The target was an anti-sigma factor antagonist.

Target sequence: MTIESKKDKDKLTLTVTGRIDSSTAPRFEKTLQESYDGITQLVFDFQKLEYISSAGLRVLLSAQKKMNQQGSMKIVNVGEAIMEIFVLTGFTSILNIG

Starting nanobody, numbered sequentially along its chain: QWQLVESGGGLVQAGGSLRLSCTASGFTFSDYDMGWYRQTAGNEREWVAFINIKRRIYYADSVKGRFTISRDNAKNTVYLQMNSLKPEDTAVYYCAAIKLLYEDYSLDLRYYWGQGTPVTVSS

The two are predicted to dock like this:
Amino acid sequence: MTIESKKDKDKLTLTVTGRIDSSTAPRFEKTLQESYDGITQLVFDFQKLEYISSAGLRVLLSAQKKMNQQGSMKIVNVGEAIMEIFVLTGFTSILNIG
Amino acid sequence: QWQLVESGGGLVQAGGSLRLSCTASGFTFSDYDMGWYRQTAGNEREWVAFINIKRRIYYADSVKGRFTISRDNAKNTVYLQMNSLKPEDTAVYYCAAIKLLYEDYSLDLRYYWGQGTPVTVSS
């Protein structure tokens, strides 16, 4: 799993490549925790994301909760495999998916 | 006692249309995301179409442009309009109701499944 970050003033775009699973989710969460300061717009680009587990979904919920306090969060470029996970888990009602 | 009842399945020729209905009881329908799944013999169940509580709609790539999902919360019913049917659409179609319960990082899914309605598309 790799995470590329692009910051423009208060907007942060994170492009995640590979898999967010139980072995990589802690690093995904740590990257987010280190990135929130000064950010009011958080964008996840999931174009290269291949898989997300329940551990990864919990990190997304934490991110949504944090961003509800300081701005907004959006997920873009979601492929069919990840979209299926979101629909099966009810996450389309919680997340802003573009 | 909750219930999901599918109807509208049957035999249809390729290129034809069917409209499936699924009527819910025993739970607050408007709180649940609604979806359709299908399964062929010996294969895993596959997702077809989904409409959430905010009426946002998602389709599997294999049915985009041919199938339309809708919901009527007053009638506790979700519909699947299936047009331009192909033999590969032959399956048992299942209605599903899904609710994510989220509290303090606890993820809990409540979901109900119907018994299925068979659809056969002949060539």

Nothing was measured experimentally; all structures and binding effects were computational predictions.

## R56E

In the starting binder, R56 of CDR2 grazed target L95, N96 and I97. The predicted consequence of R56E for complex formation was a gain, and this candidate became the baseline. E56 only brushed target T92, while binder K54 and Y102 gained packing against target S93 and I94, respectively. The benefit may therefore have been indirect.

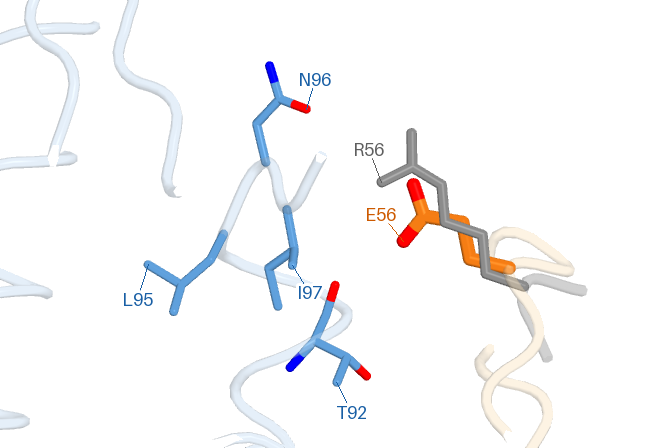
R56E near target T92, L95, N96 and I97, with the old side chain in gray, the new one in orange and target residues in blue. Dashes in these pictures mark polar contacts in a single prediction; the description keeps to bonds found in a majority of the models.

## D33N+E56D

Binder D33, in CDR1, hydrogen-bonded to target S93, and E56 lay at the edge of target T92. D33N+E56D yielded a far looser predicted binder than the baseline. The complex could not be modelled reliably, and the effects of these conservative substitutions could not be separated.

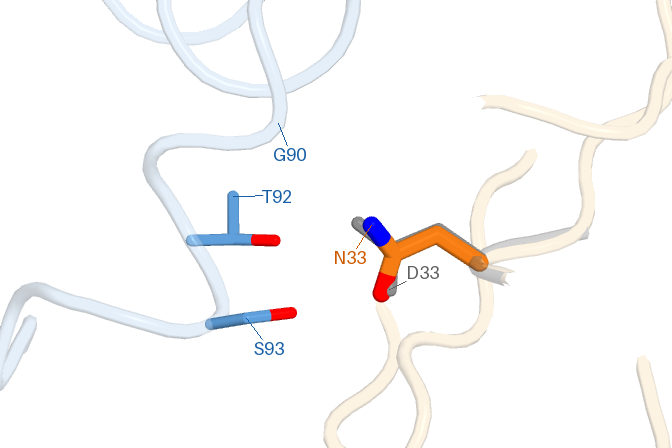
D33N overlaid on the baseline pose, with target G90, T92 and S93.

## N52H+K54P

In CDR2, N52 hydrogen-bonded to the backbone and side chain of target T92, while K54 rested against target S93 and bonded to its backbone. When it came to N52H+K54P, predicted binding became far worse. No dependable arrangement emerged. Histidine may have disrupted the hydrogen bonding, or proline may have distorted the loop.

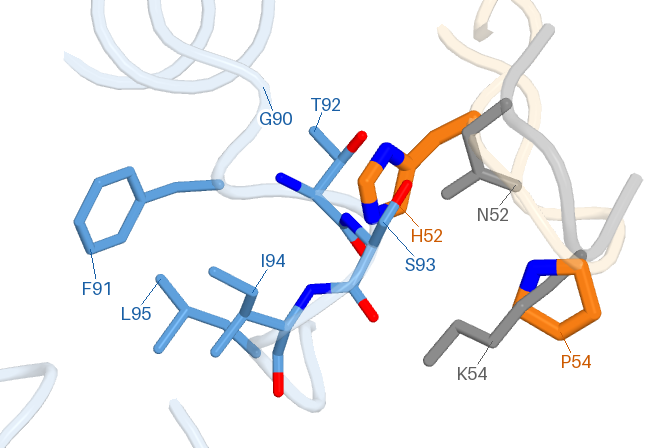
N52H+K54P overlaid on the baseline pose, with target G90 through L95.

## D33H+L107F

Binder D33 bonded to target S93, and L107 of CDR3 lay against target R58 and F91. Binding was computed for D33H+L107F, and the result was a large loss relative to the baseline. The binder's placement was uncertain, and this candidate alone could not assign the loss to either substitution.

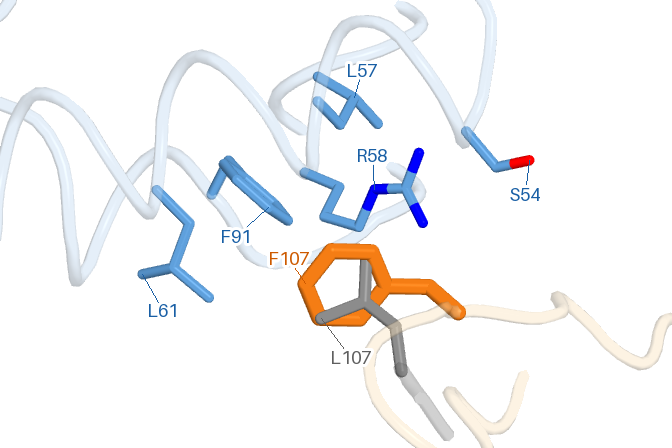
L107F with target S54, L57, R58, L61 and F91.

## L109D

L109 of CDR3 rested on target T89. With L109D, the binder's predicted hold loosened greatly. The new contacts could not be established, but a carboxylate was probably costly to bury where leucine had supplied nonpolar packing.

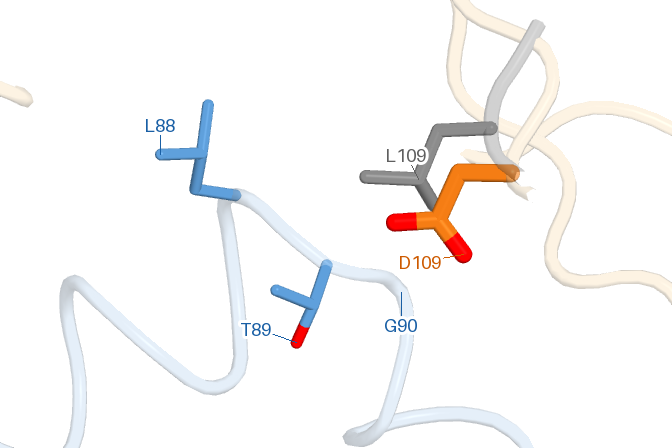
L109D with target L88, T89 and G90.

## Y58W

Y58 of CDR2 lay across target M83, V87 and T92. For complex formation, Y58W meant a predicted loss. Tryptophan kept the contacts with M83 and T92 but not V87, and binder K54 lost its hydrogen bond to the target S93 backbone. The larger ring may have shifted the loop.

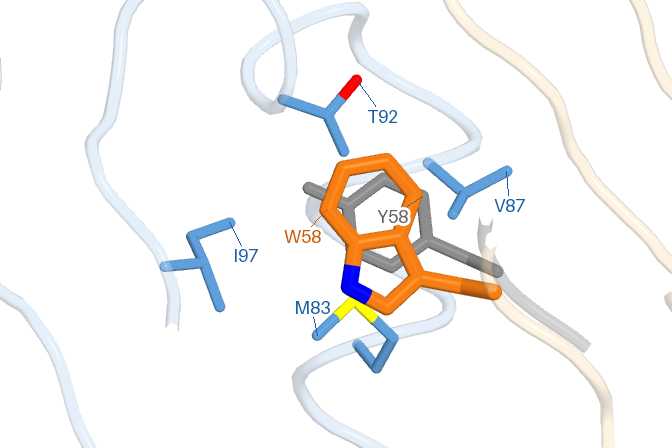
Y58W with target M83, V87, T92 and I97.

## L100F

L100 of CDR3 sat against target G90, F91 and I94. The L100F candidate was expected to bind far more loosely than the baseline. No reliable complex was obtained. Since both side chains are hydrophobic, the rigid ring's size or shape was the likelier difficulty.

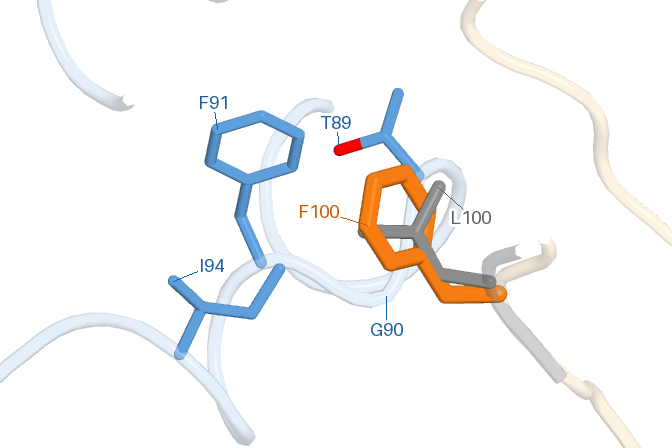
L100F with target T89, G90, F91 and I94.

## D33S+Y102E

Binder D33 bonded to target S93, while Y102 of CDR3 covered target L61 and I94. In the case of D33S+Y102E, modelled binding worsened sharply. The binding geometry was unresolved. A charge beside hydrophobic residues, a shorter side chain at position 33, or both could have been responsible.

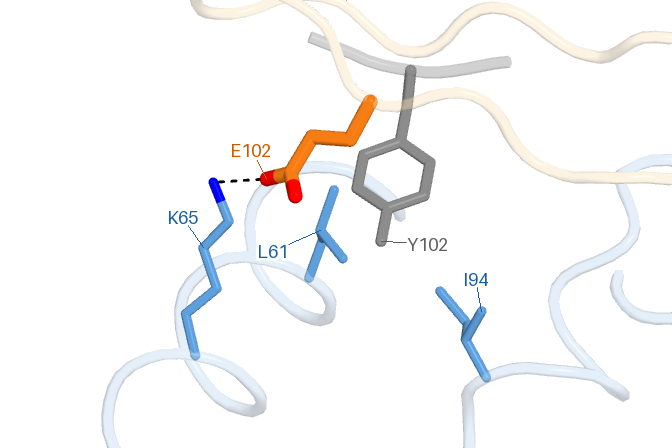
Y102E with target L61, K65 and I94.

## N52T

Binder N52 engaged both the backbone and the hydroxyl of target T92. Examination of N52T gave a large predicted loss against the baseline. The binder could not be placed with confidence. Threonine, though polar, is shorter and branched, and probably could not reproduce the amide's hydrogen bonds.

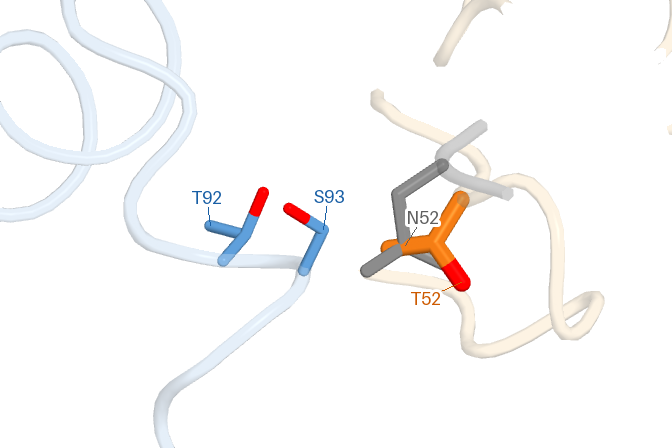
N52T with target T92 and S93.

## N52Y+Y105W

Binder N52 bonded to target T92, whereas Y105 of CDR3 only skimmed target R58 in the baseline. With N52Y+Y105W, the modelled hold on the target slackened greatly. No trustworthy structure resulted. Crowding by tyrosine at position 52 was plausible, although the tryptophan may also have contributed.

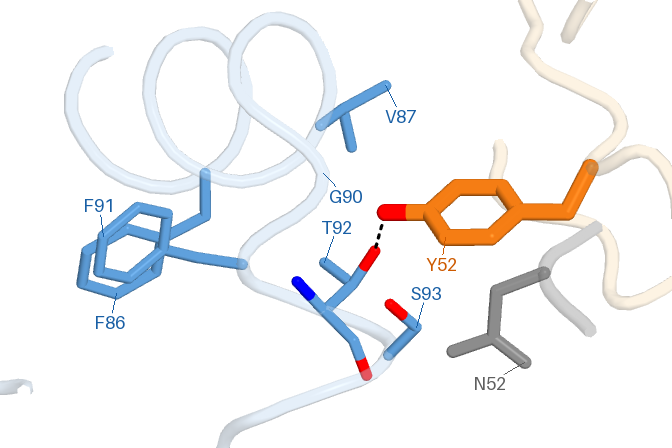
N52Y with target F86, V87 and G90 through S93.

## D33Y

Binder D33, the hydrogen-bond partner of target S93, was here replaced alone. The computed consequence of D33Y was a large loss in binding. Its contacts remained undetermined. Together with the paired substitutions to asparagine, histidine and serine, this suggested a preference for aspartate's compact, charged side chain.

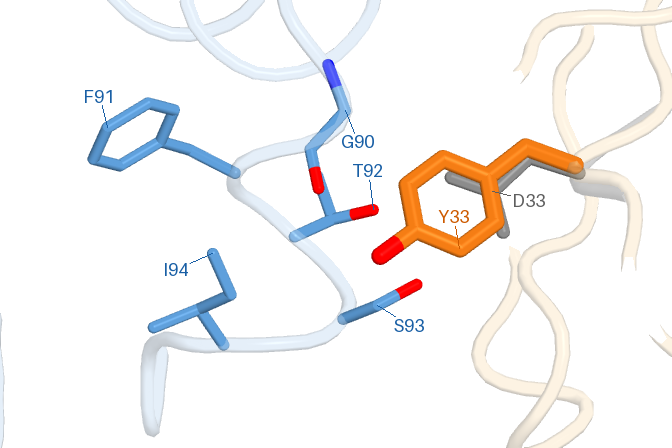
D33Y overlaid on the baseline pose, with target G90 through I94.

## D104G

D104 of CDR3 formed a salt bridge with target K65. D104G produced about as tight a predicted binder as the baseline and was not carried forward. Glycine retained only a marginal contact with K65. The salt bridge apparently contributed little, as is common when water competes for the charges.

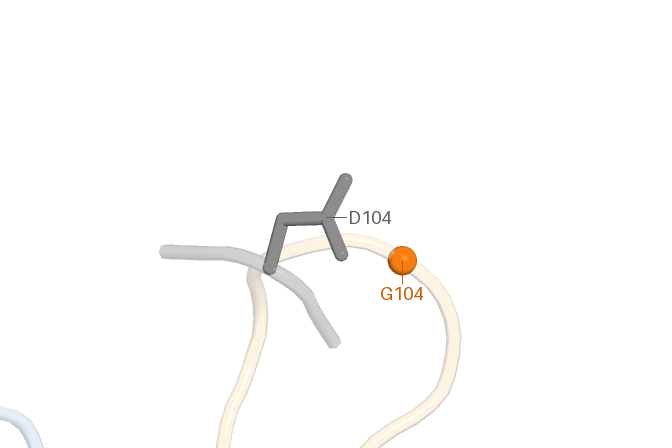
D104G, with the baseline binder overlaid on the new pose and no target residue near enough to draw.

## L107D

Binder L107 leaned on target R58 and F91. As for L107D, predicted binding became worse. Aspartate merely grazed target S54, and binder Y102 lost its packing against target L61. Any attraction to R58 seemingly failed to repay the loss of nonpolar contact.

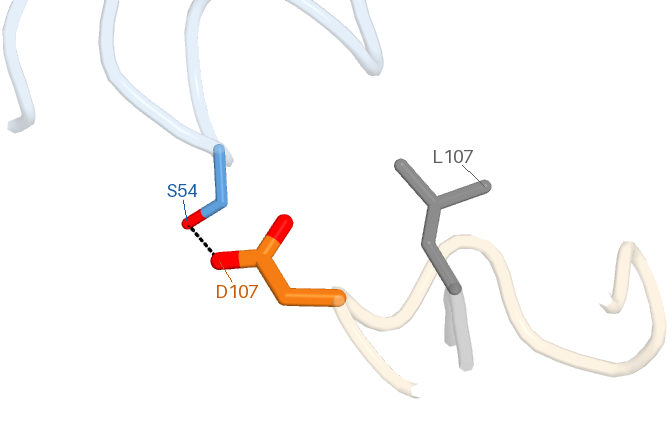
L107D with target S54, the baseline binder overlaid on the new pose.

## Y111R

Y111 of CDR3 hydrogen-bonded to the backbone of target L88. Binding was modelled for Y111R, and the result was a gain, making it the new baseline. Arginine preserved that bond and also packed against L88, although binder Y37 lost its L88 contact and K54 its bond to the target S93 backbone. A long, flexible donor may have suited a site offering both a carbonyl and a nonpolar surface.

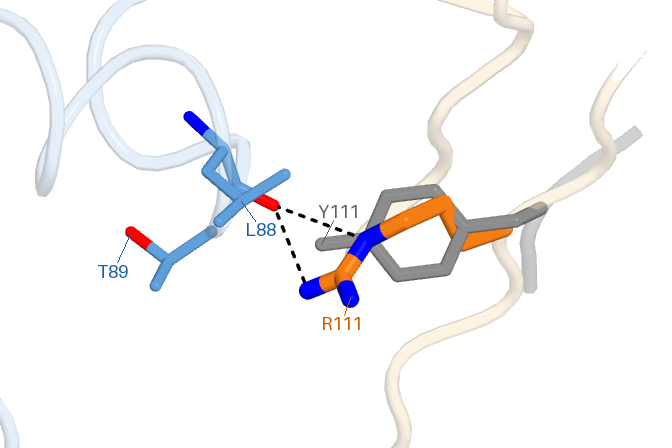
Y111R with target L88 and T89.

## I98S+R111L

I98 and R111 of CDR3 both lay against target L88, with R111 also bonding to its backbone. With I98S+R111L, the predicted hold weakened greatly. Neither new residue kept a persistent target contact, and binder I53 lost its packing on target S93, although Y37 returned to target L88. Reduced CDR3 contact around L88 probably explained the loss, but each substitution's share was unknown.

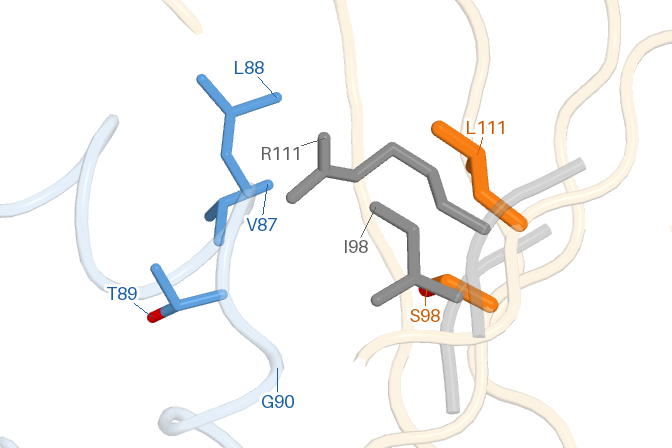
I98S+R111L with target V87, L88, T89 and G90.

## E103D+L107F

In CDR3, E103 had no lasting target contact, while L107 now touched target R58, L61 and F91. E103D+L107F brought a predicted gain in complex formation, and both substitutions entered the baseline. F107 settled against target S54, L57 and F91, and D103 brushed target L61 and K65. Binder Y37 regained target L88 as R111 lost its packing there, and binder W47 and K54 gained hydrogen bonds to target E80 and the S93 backbone, respectively.

The ring may have filled the hydrophobic patch better, although neither substitution was tested alone. The result also pointed to D33H as the likelier cause of the loss with D33H+L107F.

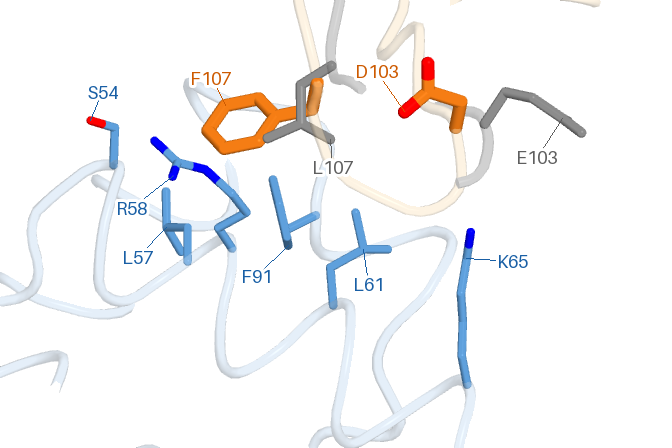
E103D+L107F with target S54, L57, R58, L61, K65 and F91.

## N52D

Binder N52 still bonded to the backbone and side chain of target T92. N52D gave a far looser predicted binder than the baseline. No credible docking was found. Aspartate resembles asparagine in shape but is charged and lacks its side-chain donor, so the neutral amide itself appeared to matter, consistent with every other replacement at this position.

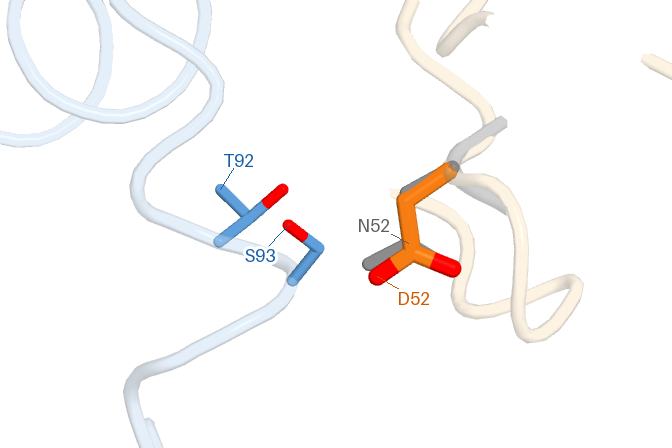
N52D overlaid on the baseline pose, with target T92 and S93.

## The final design and the target's preferences

The best candidate overall carried R56E+E103D+L107F+Y111R. It was predicted to bind far better than the starting design, and its interface was modelled with confidence.

Final sequence: QWQLVESGGGLVQAGGSLRLSCTASGFTFSDYDMGWYRQTAGNEREWVAFINIKREIYYADSVKGRFTISRDNAKNTVYLQMNSLKPEDTAVYYCAAIKLLYDDYSFDLRRYWGQGTPVTVSS

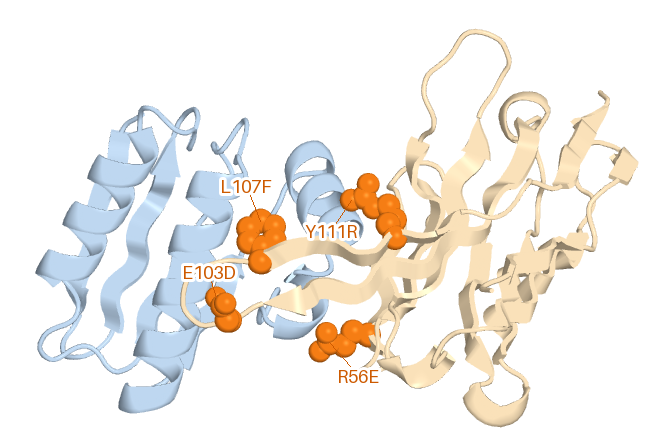
The final complex, with the target in pale blue, the binder in pale orange and side chains differing from the start as orange spheres.

The predictions favored a binder that combined hydrophobic coverage with precise hydrogen bonding. Binder Y37, W47, F50, Y58 and I98 covered the target helix bearing M83, V87 and L88, while L100, Y102, F107 and L109 covered target L57, L61, T89, F91 and I94. On the binder, the preferred side chains were tyrosine at 58, leucine at 100 and 109, and a hydrophobic residue at 107, best as phenylalanine alongside D103.

Among polar binder positions, the predictions favored asparagine at 52 facing target T92, arginine at 111 reaching the target L88 backbone, and glutamate over arginine at 56; K54 added a bond to the target S93 backbone. They also favored keeping binder D33, although its bond to S93 was not among the final contacts, whereas the D104 salt bridge appeared dispensable. They argued against replacing binder N52 or D33, enlarging positions 58 or 100, placing aspartate at 107 or 109, and removing the contacts of 98 and 111 together.